Client: How does a binder cover a surface where greasy side chains sit among acidic groups and polar loops? The target is a surface-adhesin E family protein from Acinetobacter, and the design is a 64-residue minibinder.

Target: MSNVCLITFWYSLFIHVERRMNKLLFIALLLLGTNSLAATWEKVGENNASKYYFDSDSITPVNFKGKNIIKAWEKVVVKKPNGNTYKINDEVLSLTYFDCGSRLSGTKEIVTKRNGREIEDLSVSTNYPSLNDVVPESATEATFNSVCTTYQIKTGTRS

Starting binder: MTIDFSESDAFDVARQRVLRLARDALAQSKDSRNKEELWAKVEPMLADYPEARAEFEEYLRKNE

Predicted complex (target, then binder):
Amino acid sequence: MSNVCLITFWYSLFIHVERRMNKLLFIALLLLGTNSLAATWEKVGENNASKYYFDSDSITPVNFKGKNIIKAWEKVVVKKPNGNTYKINDEVLSLTYFDCGSRLSGTKEIVTKRNGREIEDLSVSTNYPSLNDVVPESATEATFNSVCTTYQIKTGTRS
Amino acid sequence: MTIDFSESDAFDVARQRVLRLARDALAQSKDSRNKEELWAKVEPMLADYPEARAEFEEYLRKNE
């Protein structure tokens, strides 16, 4: 089956929608968004209690008190619950700020999902969560290093 | 690449992040309704952690 027919079809839609700028932008976003509508969870590691991920497509710059740092979503998937707060396969999603140069991190928002449904949403009301030192030899450090390295690779710079 | 971590923390990572965020949110908010709503969300997590519970109760008392 030839790809020429698909290209011609999209070209015709492209010309027709170009006069209506919003529809052209919408079609282009649908094509790009289809491949990245779902988060891209990269596994950082795992212990007996949890699996640890970050969303490599969510890494974006943020201004923190005049300093340019980054934020990204991370995910903890519960394997072995401790106490009654979490159940197996709960997903604890954290929007985390990462100061890669100073090795500090802090969490702006946490969303907990159970069976595909949001059951909890907590956030700091400002854009300035407290940043704390990254603990050596922890899942937090492994996630921090993975996020910061991924950002450097994607931007093609060390700045 | 997947890294296998040891369990070294007193809290699991998910609970630790929630509790740290809750402390930060309490520190930044002066609205007593938000503080009571936040406490209702975190109190069940603290059942097995009396030192963390005491810390949150002290923090709520100081910020009322």
């Amino acid at each position: 089956m030839s790809n020429v027919c698909l290209i011609t079809f999209w070209y015709s839609l492209f010309i027709h929608v170009e006069r209506r700028m919003n529809k052209l932008l919408f079609i282009a976003l649908l094509l790009l968004g289809t491949n990245s509508l779902a988060a891209t969870w990269e596994k950082v590691g795992e212990n007996n209690a949890s699996k640890y991920y970050f969303d490599s497509d969510s890494i974006t710059p943020v201004n923190f008190k005049g300093k340019n740092i980054i934020k990204a979503w991370e995910k903890v998937v519960v394997k072995k619950p401790n106490g009654n707060t979490y159940k197996i396969n709960d997903e604890v999603l954290s929007l985390t700020y990462f100061d890669c140069g100073s090795r500090l991190s802090g969490t702006k928002e946490i969303v907990t999902k159970r069976n595909g449904r949001e059951i909890e949403d907590l956030s700091v009301s400002t854009n300035y969560p407290s940043l704390n030192d990254v603990v050596p030899e922890s899942a937090t450090e492994a996630t921090f290093n993975s996020v910061c390295t991924t950002y450097q690779i994607k931007t093609g710079t060390r700045s | 690449m997947t890294i296998d971590f040891s369990e070294s923390d007193a809290f699991d990572v998910a609970r630790q992040r929630v509790l740290r965020l809750a402390r930060d949110a309490l520190a930044q908010s002066k609205d007593s309704r938000n503080k009571e709503e936040l406490w209702a969300k975190v109190e069940p997590m603290l059942a097995d952690y009396p030192e963390a519970r005491a810390e949150f109760e002290e923090y709520l008392r100081k910020n009322e």

Consultant: It must bury nonpolar surface while finding partners for the polar groups it shields from water. All structures and binding effects here are model predictions, so experiments might show otherwise.

Client: The first mutant has M1I and K41A. Binder Met1 grazes the target, while Lys41 salt-bridges to target Glu120, hydrogen-bonds to the Asp121 backbone and rests on Leu122. Is it predicted to bind less well than the parent sequence?

Consultant: Yes, it is predicted to bind far less well, and no reliable pose emerges. Losing the lysine's contacts is a plausible cause, but neither mutation is isolated.

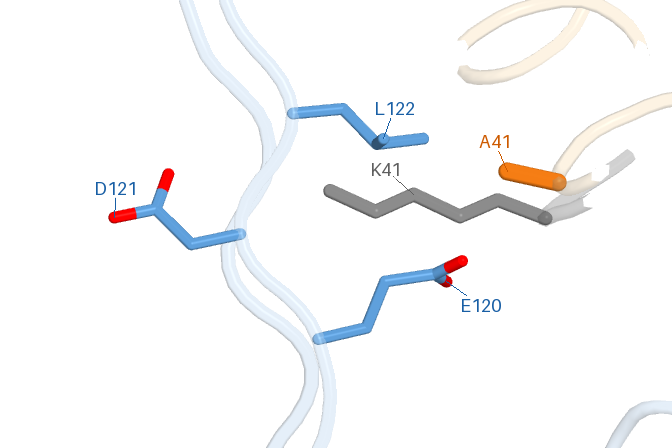
K41A beside target Glu120, Asp121 and Leu122, with the old side chain gray, the new one orange and target residues blue. Only one of the repeated predictions is pictured each time, with dashes for its possible hydrogen bonds; only those that persist from model to model count as bonds in the text.

Client: Binder Asp24 lies against target Val124 and Pro129 and hydrogen-bonds to the side chain and backbone of Ser130. What is the net effect of D24Y?

Consultant: A large predicted loss in binding, with no dependable pose. A bulky ring probably cannot replace the compact carboxylate's hydrogen bonds.

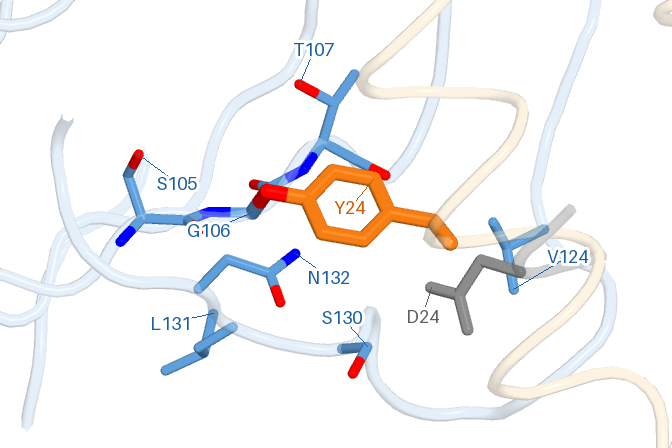
D24Y near target Val124, Ser130 and Asn132.

Client: Binder Asp4 brushes the target, Ala14 meets target Val76, Tyr86 and Val92, and Leu21 meets Thr107, Glu109, Ile110, Leu122 and Ser123. In what direction, if any, would D4G, A14L and L21V move binding?

Consultant: Upward, by prediction, so this becomes the parent sequence. Leu14 keeps alanine's partners, Val21 keeps all but Glu109, and binder Glu7 gains a salt bridge to target Lys80. Leucine may fill its hydrophobic patch better, though the credit cannot be divided.

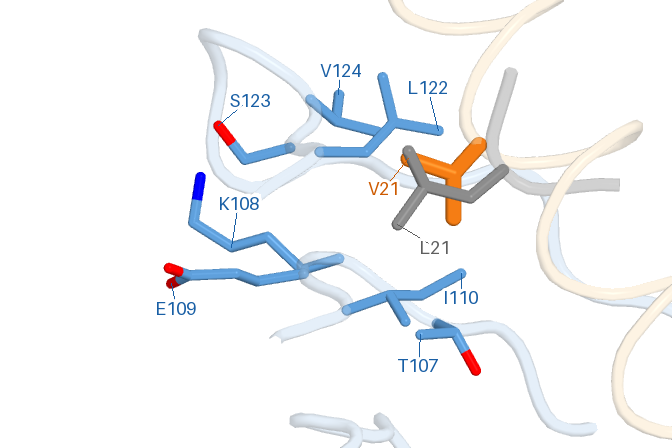
L21V near target Thr107, Ile110 and Leu122.

Client: Binder Arg17 salt-bridges to target Glu74 and hydrogen-bonds to Ser94. Does R17K leave affinity intact?

Consultant: Yes, predicted affinity is intact. Lysine loses the hydrogen bond but keeps the salt bridge, suggesting that the charge suffices. The parent sequence retains arginine.

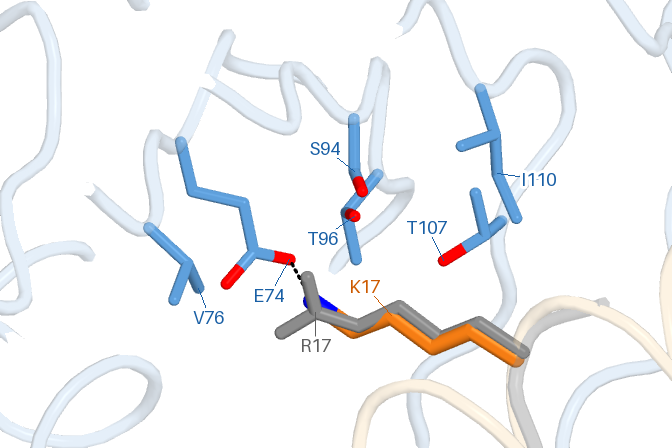
R17K beside target Glu74 and Ser94.

Client: Binder Val21 nestles among target Thr107, Ile110, Leu122 and Ser123. Would the V21E mutant be expected to bind less well?

Consultant: Yes, its predicted binding is much weaker, without a credible pose. Burying a carboxylate against isoleucine and leucine is probably too costly.

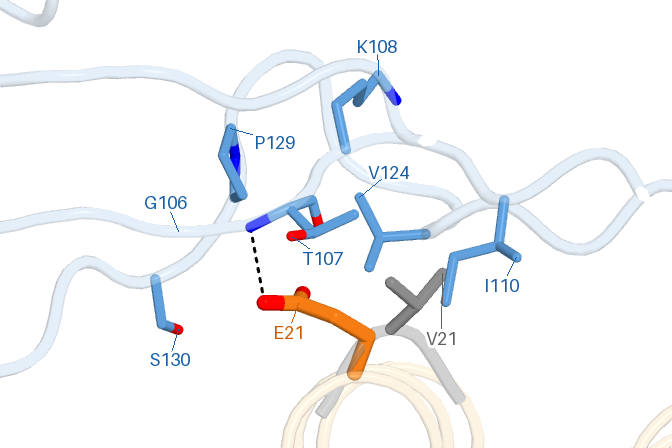
V21E near target Thr107, Ile110 and Val124.

Client: F11R, V21P and A22S change that same valine, binder Phe11, which contacts target Ala49, Asn82 and Tyr86, and binder Ala22, which skims target Leu122. What is the net effect?

Consultant: A large computed loss in binding, and the binder cannot be placed with confidence. Proline may disrupt the first helix, although the other mutations could contribute.

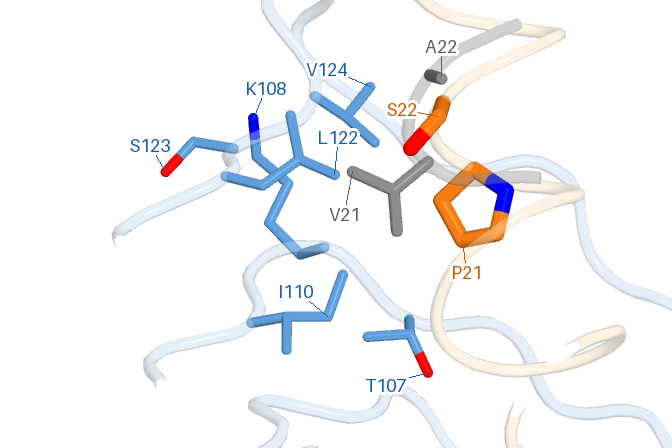
V21P and A22S near target Ile110, Leu122 and Ser123.

Client: Ala10, in a binder loop, makes a backbone hydrogen bond to target Tyr52. Which way, if any, would A10G move binding?

Consultant: Upward in the predictions, and the mutation is kept. Gly10 touches the target only lightly, but binder Phe11 gains contact with target Val78 and Lys80. A more flexible loop may let the ring settle.

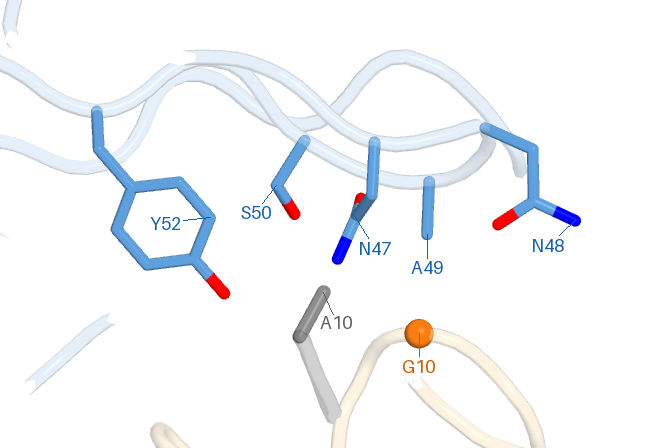
A10G near target Asn47, Ala49 and Tyr52.

Client: Binder Thr2 grazes the target, Phe11 sits against target Ala49, Val78, Lys80, Asn82 and Tyr86, and Arg20 meets target Asn132. Do T2V, F11L and R20D leave affinity intact?

Consultant: Yes, modelled affinity is about the same, and the parent sequence stands. Val2 and Asp20 make little contact, while Leu11 meets target Val78, Pro81 and Asn82, perhaps an adequate nonpolar substitute for the ring.

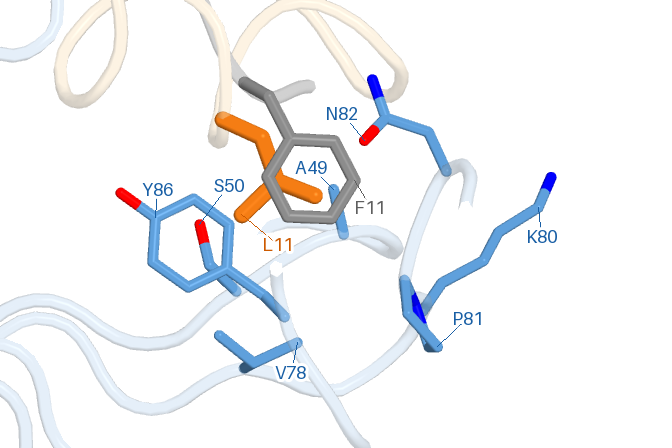
F11L near target Val78, Pro81, Asn82 and Tyr86.

Client: Binder Leu14 occupies the target's Val76, Tyr86 and Val92 patch; binder Val42 rests on target Leu122, which Ala22 brushes. Would a mutant with L14F, A22S and V42P be expected to bind less well?

Consultant: Yes, it is expected to bind far less well, with no trustworthy pose. Phenylalanine could crowd the patch, or proline could distort the second helix.

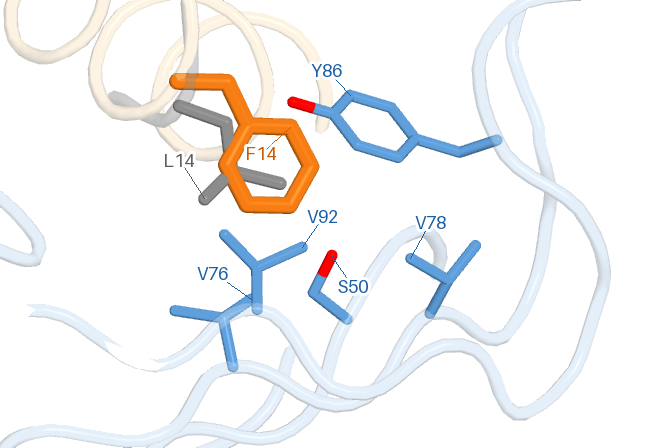
L14F beside target Val76, Tyr86 and Val92.

Client: L14M and K41Y replace that same leucine and binder Lys41, which touches target Glu120 and bonds to the Asp121 backbone. What is the net effect?

Consultant: A large predicted loss in binding. Met14 keeps the patch and adds target Val78, while Tyr41 lies on Glu120 and Leu122 without the hydrogen bond. Binder Phe11 also loses target Val78 and Tyr86. Either the missing bond or the disturbed packing could be responsible.

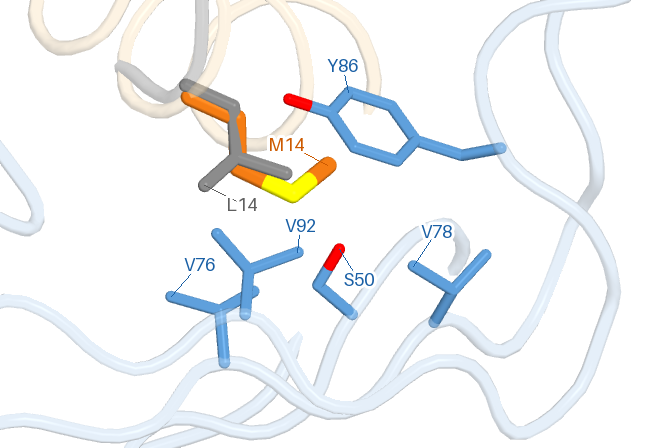
L14M near target Val76, Val78, Tyr86 and Val92.

Client: Binder Gln28, in the first helix, hydrogen-bonds to the backbones and side chains of target Ser125 and Thr126. Where, if anywhere, would Q28Y move binding?

Consultant: Downward, as modelled. Tyr28 leans on target Val124 and Thr126, but that packing apparently cannot repay the lost hydrogen bonds.

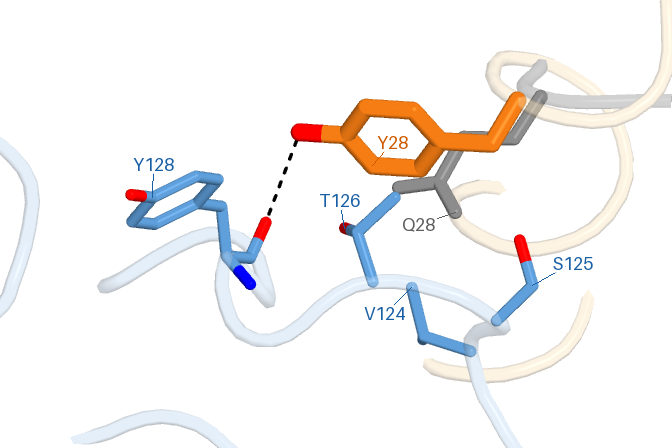
Q28Y beside target Val124, Ser125 and Thr126.

Client: Binder Phe5 contacts target Gly45, Glu46, Asn47, Tyr52, Ala139 and Ala142, and binder Arg20 meets target Asn132. Thr2 only skims the target, and Leu60 has no lasting contact. Do T2N, F5E, R20Q and L60M leave affinity intact?

Consultant: Predicted affinity actually increases, and all four are carried forward. Gln20 contacts target Gly106 and bonds to the Thr107 backbone. Asn2 grazes target Glu46, and Glu5 and Met60 make no stable contact, while binder Ile3 gains target Ala142 and binder Met1 pairs with the Glu46 backbone. The new bonds may help, but no mutation is isolated.

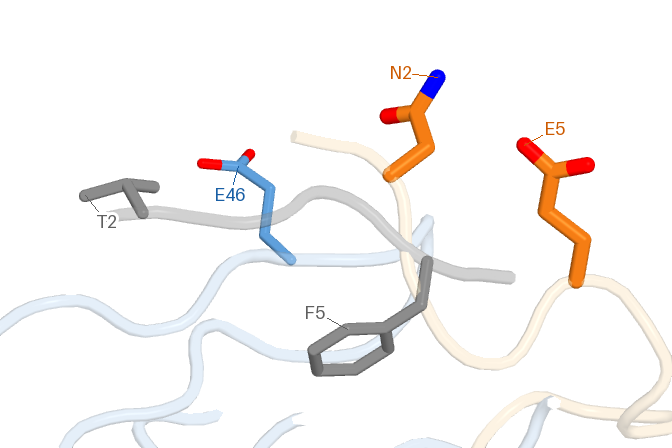
F5E and T2N near target Glu46, with the old binder laid onto the new pose.

Client: Binder Gln28 still bonds to target Ser125 and Thr126. Is the Q28E mutant predicted to bind less well?

Consultant: No, it is predicted to bind better, and the mutation joins the parent sequence. Glu28 keeps those bonds and adds packing against target Val124 and Ser125. Unlike tyrosine, it preserves glutamine's shape, and its carboxylate probably accepts hydrogen bonds more strongly.

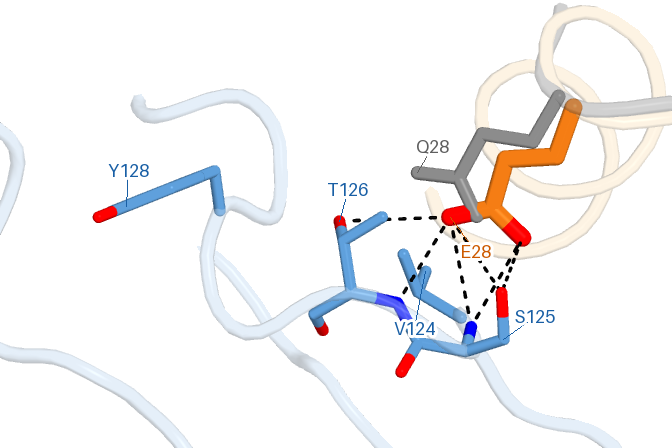
Q28E beside target Val124, Ser125 and Thr126.

Client: Binder Ile3 lies against target Gly45, Tyr52, Ala139 and Ala142, with backbone bonds to Glu46 and Asn47. What is the net effect of I3N?

Consultant: No net effect on binding is predicted, so Ile3 stays. Asn3 has no persistent contact, and binder Met1 loses its bond to target Glu46. The contacts do not explain why this costs so little.

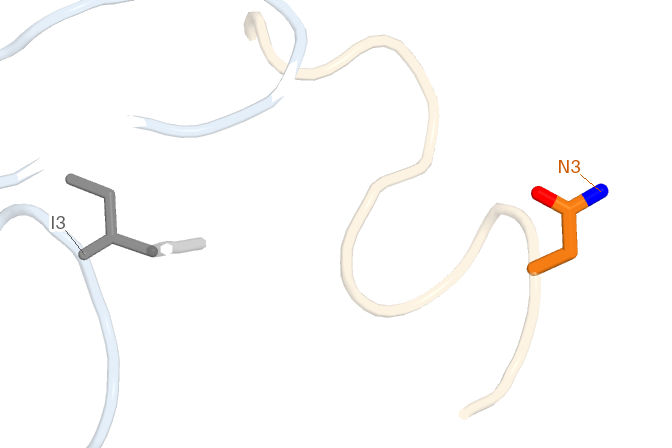
I3N, with the old binder laid onto the new pose and no target residue near enough to draw.

Client: Binder Val18 lightly touches target Tyr86, Ile110 and Leu122, and binder Pro44 brushes target Thr85 and Glu120. In what direction, if any, would V18T and P44R move binding?

Consultant: Upward, by prediction, and both are kept. Thr18 remains marginal, while Arg44 salt-bridges to target Glu120, and binder Arg17 and Met45 gain contact with target Ile110. The charge pair is a plausible contributor, though the mutations come together.

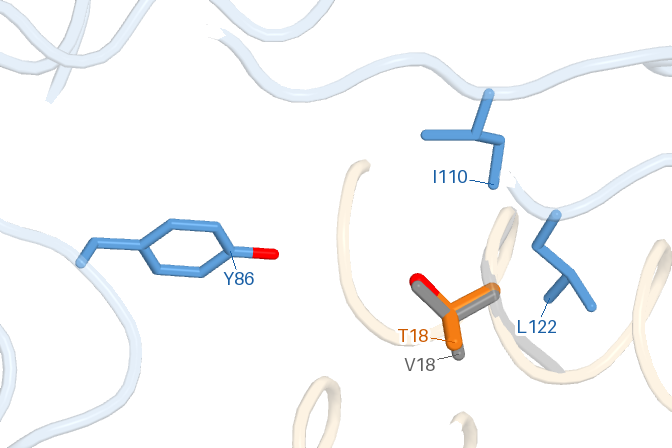
V18T near target Tyr86, Ile110 and Leu122.

Client: Binder Val13 rests on target Ala139, and binder Ala47 grazes target Thr85. Do V13L and A47Q leave affinity intact?

Consultant: No, computed affinity drops. Leu13 adds target Tyr52 and Thr140, and Gln47 reaches Asn84, but binder Arg17 trades target Ser94 and Thr107 for Ser105. The added bulk may shift the helix unfavorably.

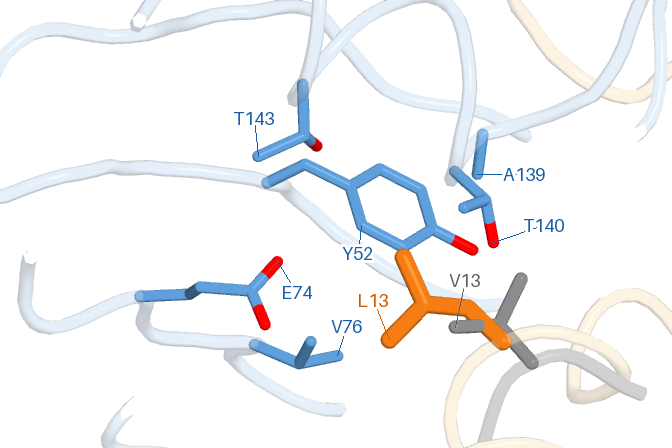
V13L near target Tyr52, Ala139 and Thr140.

Client: Which design is best overall?

Consultant: The parent sequence that gained V18T and P44R, predicted to bind far better than the start, with a confidently modelled interface.

Final binder: MNIGESESDGFDVLRQRTLQVARDALAESKDSRNKEELWAKVERMLADYPEARAEFEEYMRKNE

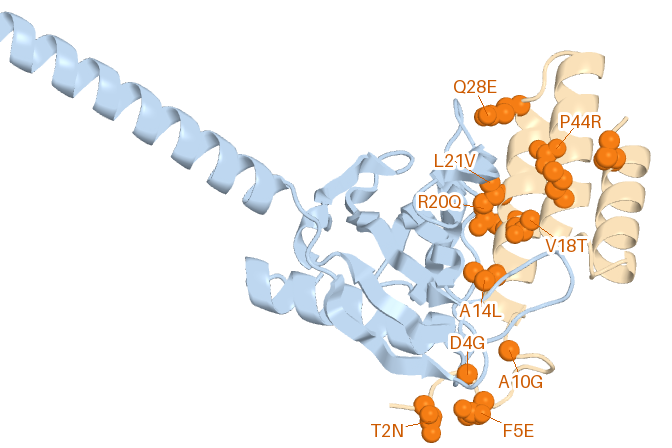
The final complex, with the target pale blue, the binder pale orange and side chains that differ from the start as orange spheres.

Client: What does this target want from a binder?

Consultant: The predictions favor aliphatic side chains on the first helix: Leu14 against target Val76, Tyr86 and Val92, and Val21 against target Ile110 and Leu122. In the preceding binder loop, they favor Gly10 beside a nonpolar residue at 11.

Around that core they favor matched polar groups: binder Asp24 for target Ser130, Glu28 for target Ser125 and Thr126, and arginine or lysine at 17 for target Glu74. Binder Gln20, Lys41 and Arg44 appear to suit target Thr107, Asp121 and Glu120 respectively, though that evidence comes from combined mutations. Binder position 3 seems tolerant.

They disfavor a negative charge at 21 and tyrosine at 24 or 28. Less certainly, they argue against prolines at 21 or 42, phenylalanine or methionine at 14, extra bulk at 13 or 47, and replacing Lys41.